# Editing a nanobody against a Methanobrevibacter redox-active disulfide protein

The target is a redox-active disulfide protein from Methanobrevibacter: MVYKVEVFTSPTCPHCPGAVRLVEKAKEELGDALDVTIYNTAEAEAMEIARKYHIMYVPTIIIDGEIKFQGAPSYDELMAELK

The starting nanobody, numbered sequentially along its chain: QVQLQESGGGLVQPGGSLRLSCAASGSISSIDVMGWYRQTPGNQRELVATISSGGSTDYADSLKGRFTISRENAENTVYLQMNSLKPEDTAIYYCKYFAEERGGRLAEYWGQGTQVTVSS

In silico complex, binder last:
């Protein structure tokens, strides 16, 4: 029913702005069907969450607690996981 | 590159205490997570405790109360105080360092391990 989408980013990550824009576009299209959280690994709390998920790259997109993308997907690839 | 040097292991009688230290050197990030894991023969490494650069801690439930993790950020050193040691605490204890390196890559580094043996 509602997808939990978590995006891990960092300030120096060149592909992270693109991944965030794709997820924000998906949120605009799907509305209340998405619960979106953006994490910044420059914050210690977000880094600990990244450790718990065993994230080795940013951007990483987690959907419902599972890593679905490492790196920025295409919009079509992202939407395929949300439909 | 990050190098980790553990120390403080050894042989101790049941009920005793040990303090493990791990000093990190090299390309140290201001935002990181350090911690301790342990391993017995034939088993996977298991979490003992972690501490973030911001001071947040995480412990394995069974060890909470007996073990305390702390860190000295100025020295890039993490400590594990182990009290009321039991024979089942016998293991190799590994220090772990987790942080972002560059270009969006996150990395984990492990120390060589220090043996802790609890027996009469």
């Amino acid at each position: 029913m509602v997808y939990k989408v978590e995006v891990f980013t960092s300030p120096t990550c060149p592909h992270c702005p693109g991944a965030v824009r794709l997820v924000e576009k998906a949120k605009e299209e799907l509305g209340d069907a998405l619960d979106v959280t953006i994490y910044n690994t420059a914050e210690a709390e977000a880094m600990e969450i990244a450790r718990k998920y065993h994230i080795m790259y940013v951007p990483t997109i987690i959907i419902d607690g599972e890593i679905k993308f490492q790196g920025a997907p295409s919009y079509d690839e992202l939407m395929a996981e949300l439909k | 590159q990050v190098q980790l040097q553990e120390s403080g292991g050894g042989l101790v009688q049941p009920g005793g205490s040990l303090r493990l230290s791990c000093a990190a050197s090299g390309s140290i990030s201001s935002i990181d997570v350090m911690g301790w894991y342990r391993q017995t023969p034939g088993n996977q490494r298991e979490l003992v405790a972690t501490i973030s650069s911001g001071g947040s801690t995480d412990y394995a439930d069974s060890l909470k109360g007996r073990f305390t993790i702390s860190r000295e950020n100025a020295e890039n050193t993490v400590y594990l105080q182990m009290n009321s040691l039991k024979p089942e605490d016998t293991a190799i204890y590994y220090c772990k360092y987790f942080a972002e390196e560059r270009g969006g890559r996150l990395a984990e580094y492990w120390g060589q391990g220090t043996q802790v043996t609890v027996s009469s």

None of these binders has been made or tested, so every structure and outcome here is a prediction.

## 1. What does G103→V do in CDR3?

Prediction: G103→V is expected to improve binding. The glycine has no lasting contact with the target, while valine rests against target T12, probably giving that loop a small nonpolar surface to settle on. Elsewhere, binder T50 gains a hydrogen bond to target E48, binder D58 meets target K52, and binder E100 loses its hydrogen bond to target S10. This design becomes the parent.

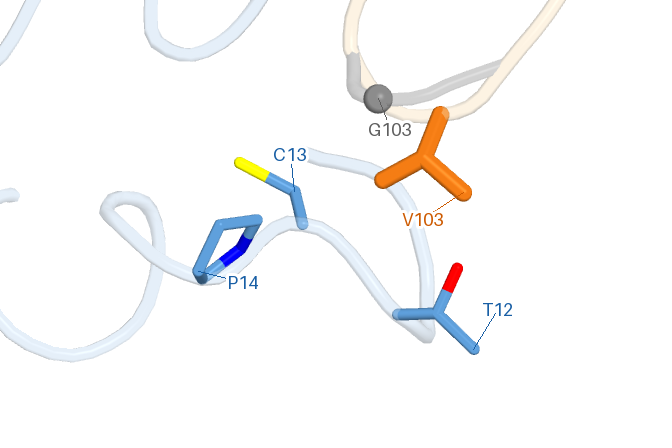
G103→V near target T12, C13 and P14, with the old residue in gray, the new in orange and the target in blue. Here and below, any dashes link polar atoms that lie close in one sampled model; the text follows the consensus of the predictions, so the two can differ.

## 2. How does an aromatic ring fare in L106→F?

Prediction: L106→F is predicted to be harmless, with no clear gain. This CDR3 leucine lies against target M47, I55 and M56. Phenylalanine gives up I55 and reaches target T41, Y57 and V58, keeping the backbone hydrogen bond to M56. Either hydrophobic side chain seems to serve, and touching more of the target is no advantage in itself. The parent keeps leucine.

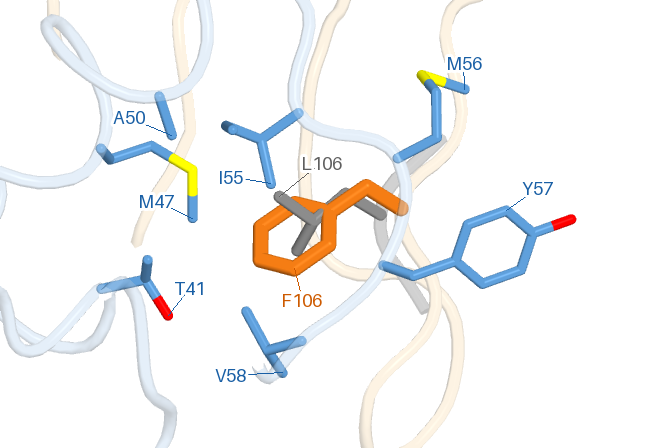
L106→F among target T41, M47 and I55 through V58.

## 3. What if E108→R reverses a charge?

Prediction: The E108→R variant is expected to be a much weaker binder. The CDR3 glutamate only grazes target M56, yet with arginine the nanobody cannot be placed reliably on the target. That faint contact does not explain the loss, though repulsion from nearby target R51 is one possibility. The edit is dropped.

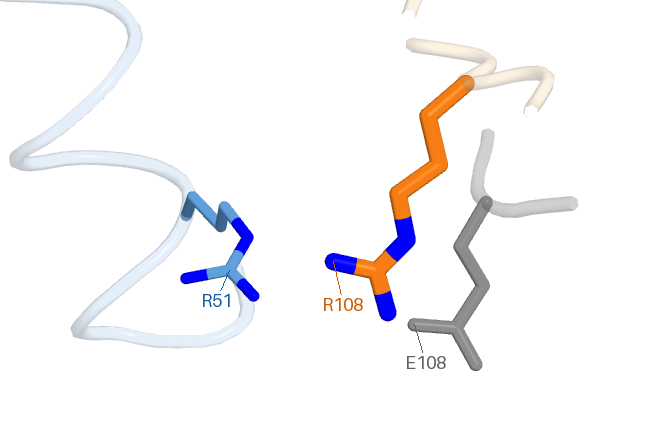
E108→R with target R51.

## 4. What happens when G104→H adds a side chain?

Prediction: G104→H is predicted to impair binding severely. In the parent, this CDR3 glycine forms a backbone-to-backbone hydrogen bond with target V58. The histidine variant has no dependable bound structure. Such a close approach may leave little room for a side chain, or need a backbone shape that suits glycine best. G104 stays.

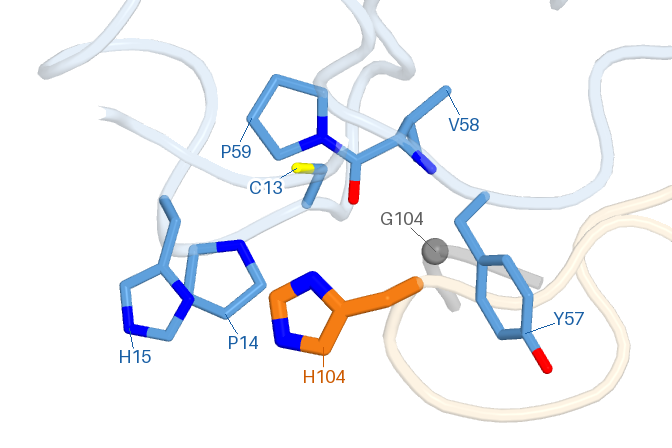
G104→H beside target C13 through H15 and Y57 through P59.

## 5. How does CDR1 respond to D32→Y?

Prediction: D32→Y is predicted to be very harmful. Aspartate only brushes target M47, and with tyrosine the binding arrangement becomes uncertain. The contacts offer no clear cause, although the aspartate might help shape CDR1. The parent is unchanged.

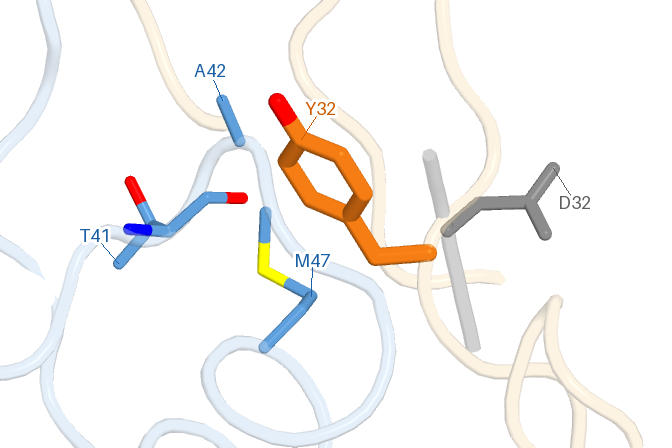
D32→Y laid onto the parent's pose, near target T41, A42 and M47.

## 6. What do T57→Y and F98→M do together?

Prediction: With T57→Y and F98→M, the nanobody is expected to be a stronger binder. In CDR2, threonine has no stable contact, and tyrosine just skims target A44 and E45. In CDR3, phenylalanine lies against M47, A50 and R51 on the target helix, while methionine keeps only M47.

The whole nanobody also shifts. Binder I31 moves from target A44 and M47 to P11, binder V33 trades target E48 for A44, and binder Y37 gains a hydrogen bond to target E48. Flexible methionine may allow a better seating, but neither edit is tried alone, so the credit is shared. Both enter the parent.

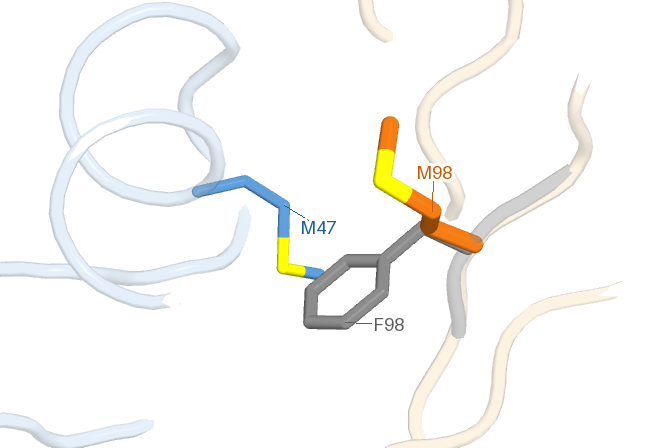
F98→M beside target M47, with the old binder laid onto the new pose.

## 7. Does the length change in E100→D matter?

Prediction: E100→D is predicted to impair binding. In the current parent, this CDR3 glutamate hydrogen-bonds to target S10 and T12. Aspartate keeps those bonds and also presses against S10, so no lost contact explains the result. The shorter side chain may reach the same partners with poorer geometry. Glutamate is retained.

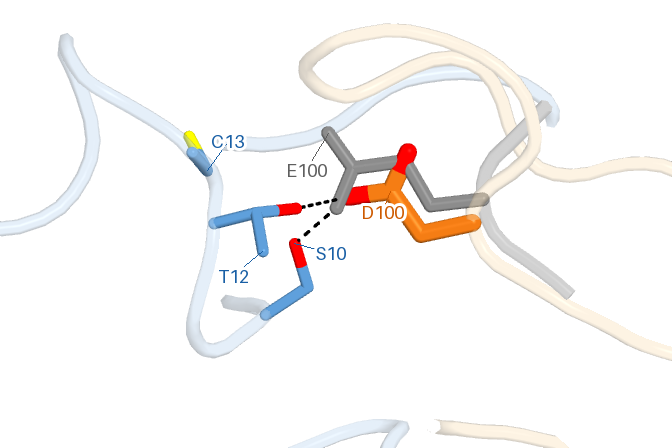
E100→D with target S10, T12 and C13.

## 8. What comes of pairing S52→T with D58→Y?

Prediction: Together, S52→T and D58→Y are predicted to be very harmful. Both sit in CDR2. Serine lightly touches target A42, E43 and A44, and threonine sits more firmly against E43 and A44. Tyrosine keeps the aspartate's contacts with target A44 and E45 while removing a negative charge near target E45 and E48.

That sounds attractive, but binder V33 loses target A44 and binder L106 loses target V58. The added bulk may disturb the fit elsewhere, and either edit could be responsible. Neither is kept.

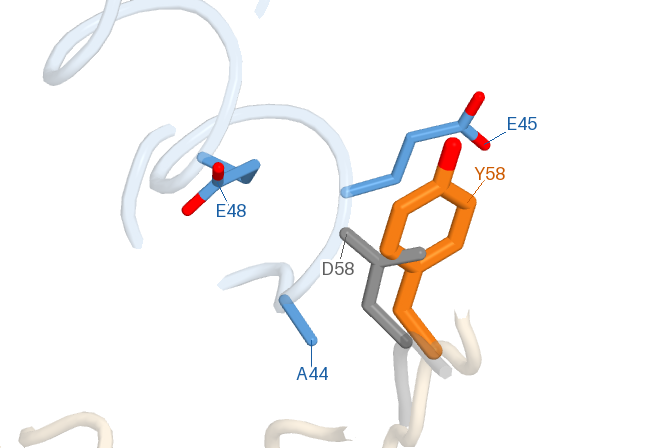
D58→Y near target A44, E45 and E48.

## 9. What does proline bring in R102→P?

Prediction: R102→P is predicted to be helpful. Neither residue holds a contact with the target, so the effect is presumably indirect. Proline restricts the backbone and may steady CDR3 in a shape suited to binding. Binder L106 picks up target M47, while binder I31 and V103 let go of target P11 and P14, respectively. The edit joins the parent.

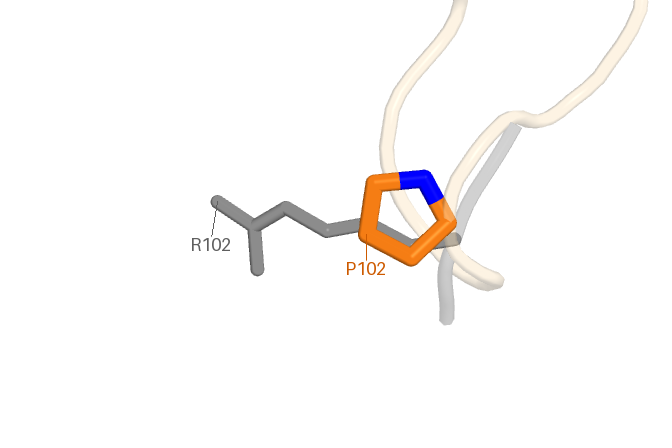
R102→P, with no target residue close enough to be drawn.

## 10. What is the effect of S56→D in CDR2?

Prediction: S56→D is expected to leave binding about the same. Serine hydrogen-bonds to target E43 and to the backbone of target A44. Aspartate keeps the backbone bond but merely rests against E43. Binder D58 also ends up farther from the like charge of target E48, so small losses and gains may cancel. The parent keeps serine.

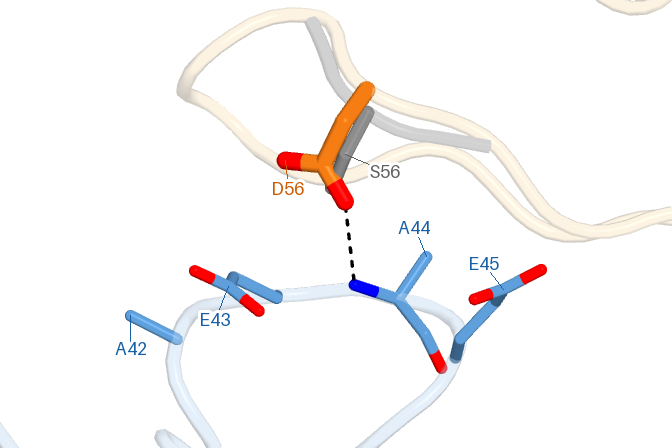
S56→D alongside target A42 through E45.

## 11. How does the interface take G104→F?

Prediction: A much weaker binder is expected from G104→F. Phenylalanine preserves the glycine's backbone hydrogen bond with target V58 and adds contact with target C13 and P14. Binder I31 regains target P11, but binder L106 loses target M47. As with histidine, fitting a side chain here may strain the loop, at a cost the new packing cannot repay. The edit is discarded.

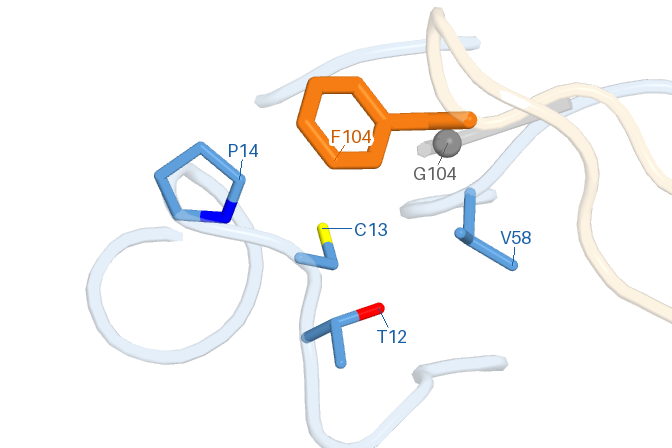
G104→F with target T12, C13, P14 and V58.

## 12. What about S52→Y combined with G104→V?

Prediction: S52→Y with G104→V is predicted to impair binding greatly. In the parent, S52 skims target A42 and A44, and G104 bonds to the backbone of target V58. The variant yields no trustworthy complex to compare. Earlier trials make the loss of glycine a likely cause, though the tyrosine may contribute. The parent stands.

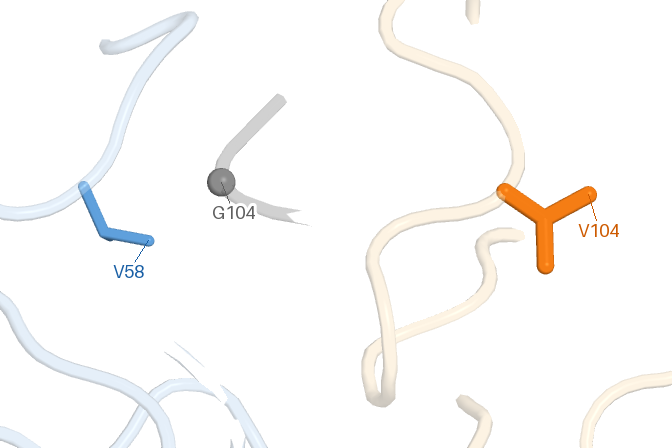
G104→V laid onto the parent's pose, next to target V58.

## 13. What changes when E100→L removes a charge?

Prediction: E100→L is predicted to be highly harmful. Leucine touches target S10 and V58, but cannot make the glutamate's hydrogen bonds to target S10 and T12. Their hydroxyl groups appear to need a polar partner, which would explain why aspartate costs less than leucine. E100 remains.

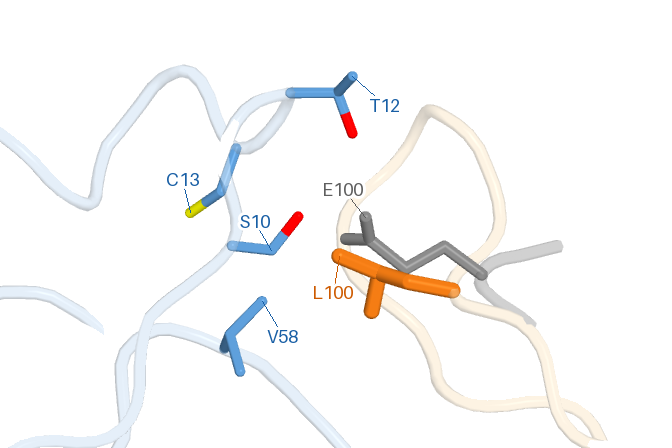
E100→L among target S10, T12, C13 and V58.

## 14. Where do S52→I and G104→N lead?

Prediction: The design with S52→I and G104→N is expected to be a far weaker binder. Its position on the target is unresolved, so the fate of the serine's light contacts and the glycine's backbone bond is unknown. Asparagine can often adopt backbone shapes typical of glycine, but the accompanying isoleucine prevents judging it alone. Neither edit is carried forward.

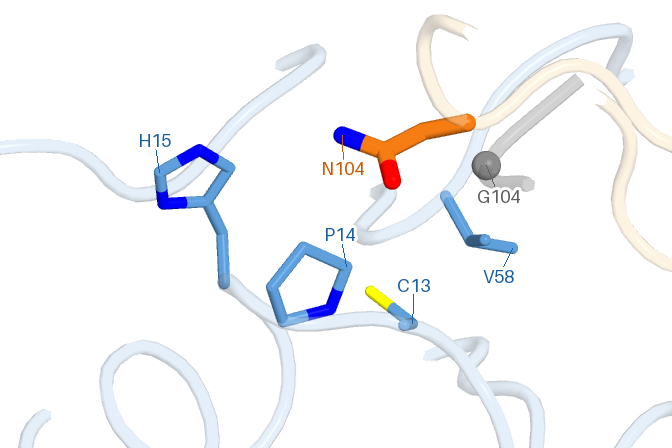
G104→N near target C13, P14, H15 and V58.

## 15. How does a positive charge fare in L106→R?

Prediction: L106→R is predicted to impair binding sharply. Leucine now nestles against target M47, M56 and V58, with a backbone hydrogen bond to M56. No convincing bound arrangement emerges for arginine. Since phenylalanine is tolerated in an earlier parent, charge in a hydrophobic patch seems a likelier problem than size. Leucine stays.

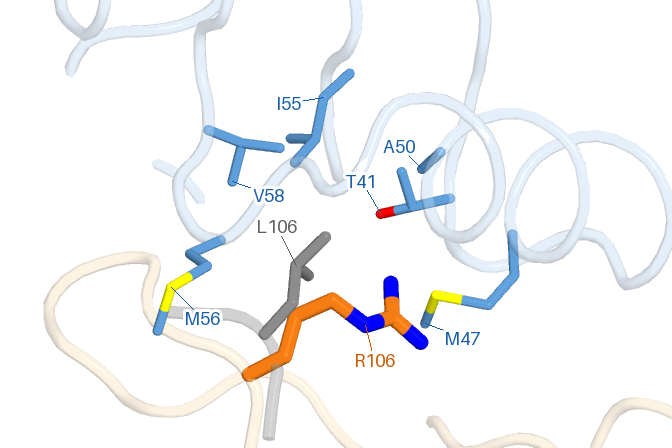
L106→R laid onto the parent's pose, near target M47, I55, M56 and V58.

## 16. What does proline do in M98→P?

Prediction: M98→P is predicted to be very harmful. Methionine leans on target M47, while the proline variant cannot be positioned with confidence. Proline lacks the reach of methionine or phenylalanine, and its missing backbone NH may disrupt the strand leading into CDR3. The parent keeps methionine.

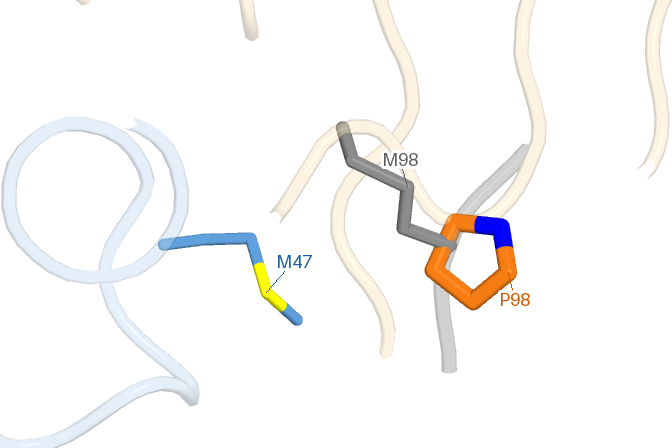
M98→P laid onto the parent's pose, beside target M47.

## What does this target want from a binder?

The best design is the parent from trial 9, carrying T57→Y, F98→M, R102→P and G103→V. It is expected to be a much stronger binder than the starting nanobody, and its interface is modelled with confidence.

Its sequence is: QVQLQESGGGLVQPGGSLRLSCAASGSISSIDVMGWYRQTPGNQRELVATISSGGSYDYADSLKGRFTISRENAENTVYLQMNSLKPEDTAIYYCKYMAEEPVGRLAEYWGQGTQVTVSS

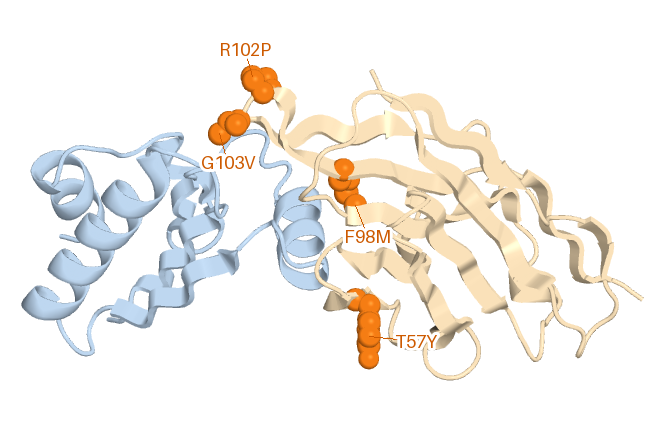
The final complex, with the target in pale blue, the binder in pale orange and the side chains from T57→Y, F98→M, R102→P and G103→V as orange spheres.

The predictions favor a CDR3 that pairs its backbone with the target's, through binder G104 to target V58 and binder L106 to target M56. Around that pairing, they favor glycine at binder position 104, a hydrophobic side chain at 106, and glutamate at 100 to reach target S10 and T12. Valine at 103 adds packing against target T12, and proline at 102 appears to help indirectly.

Along the target helix, binder V33 and M98 cover target M47, framework Y37 hydrogen-bonds to target E48, and a small polar residue at binder position 56 bonds to the backbone of target A44. The support for binder M98 and Y57 applies only to the pair.

The predictions argue against replacing binder G104, shortening E100 or making it nonpolar, and placing arginine at 106 or 108, tyrosine at 32 or proline at 98. Larger residues at binder position 52 are suspect too, though they are only tried alongside other edits.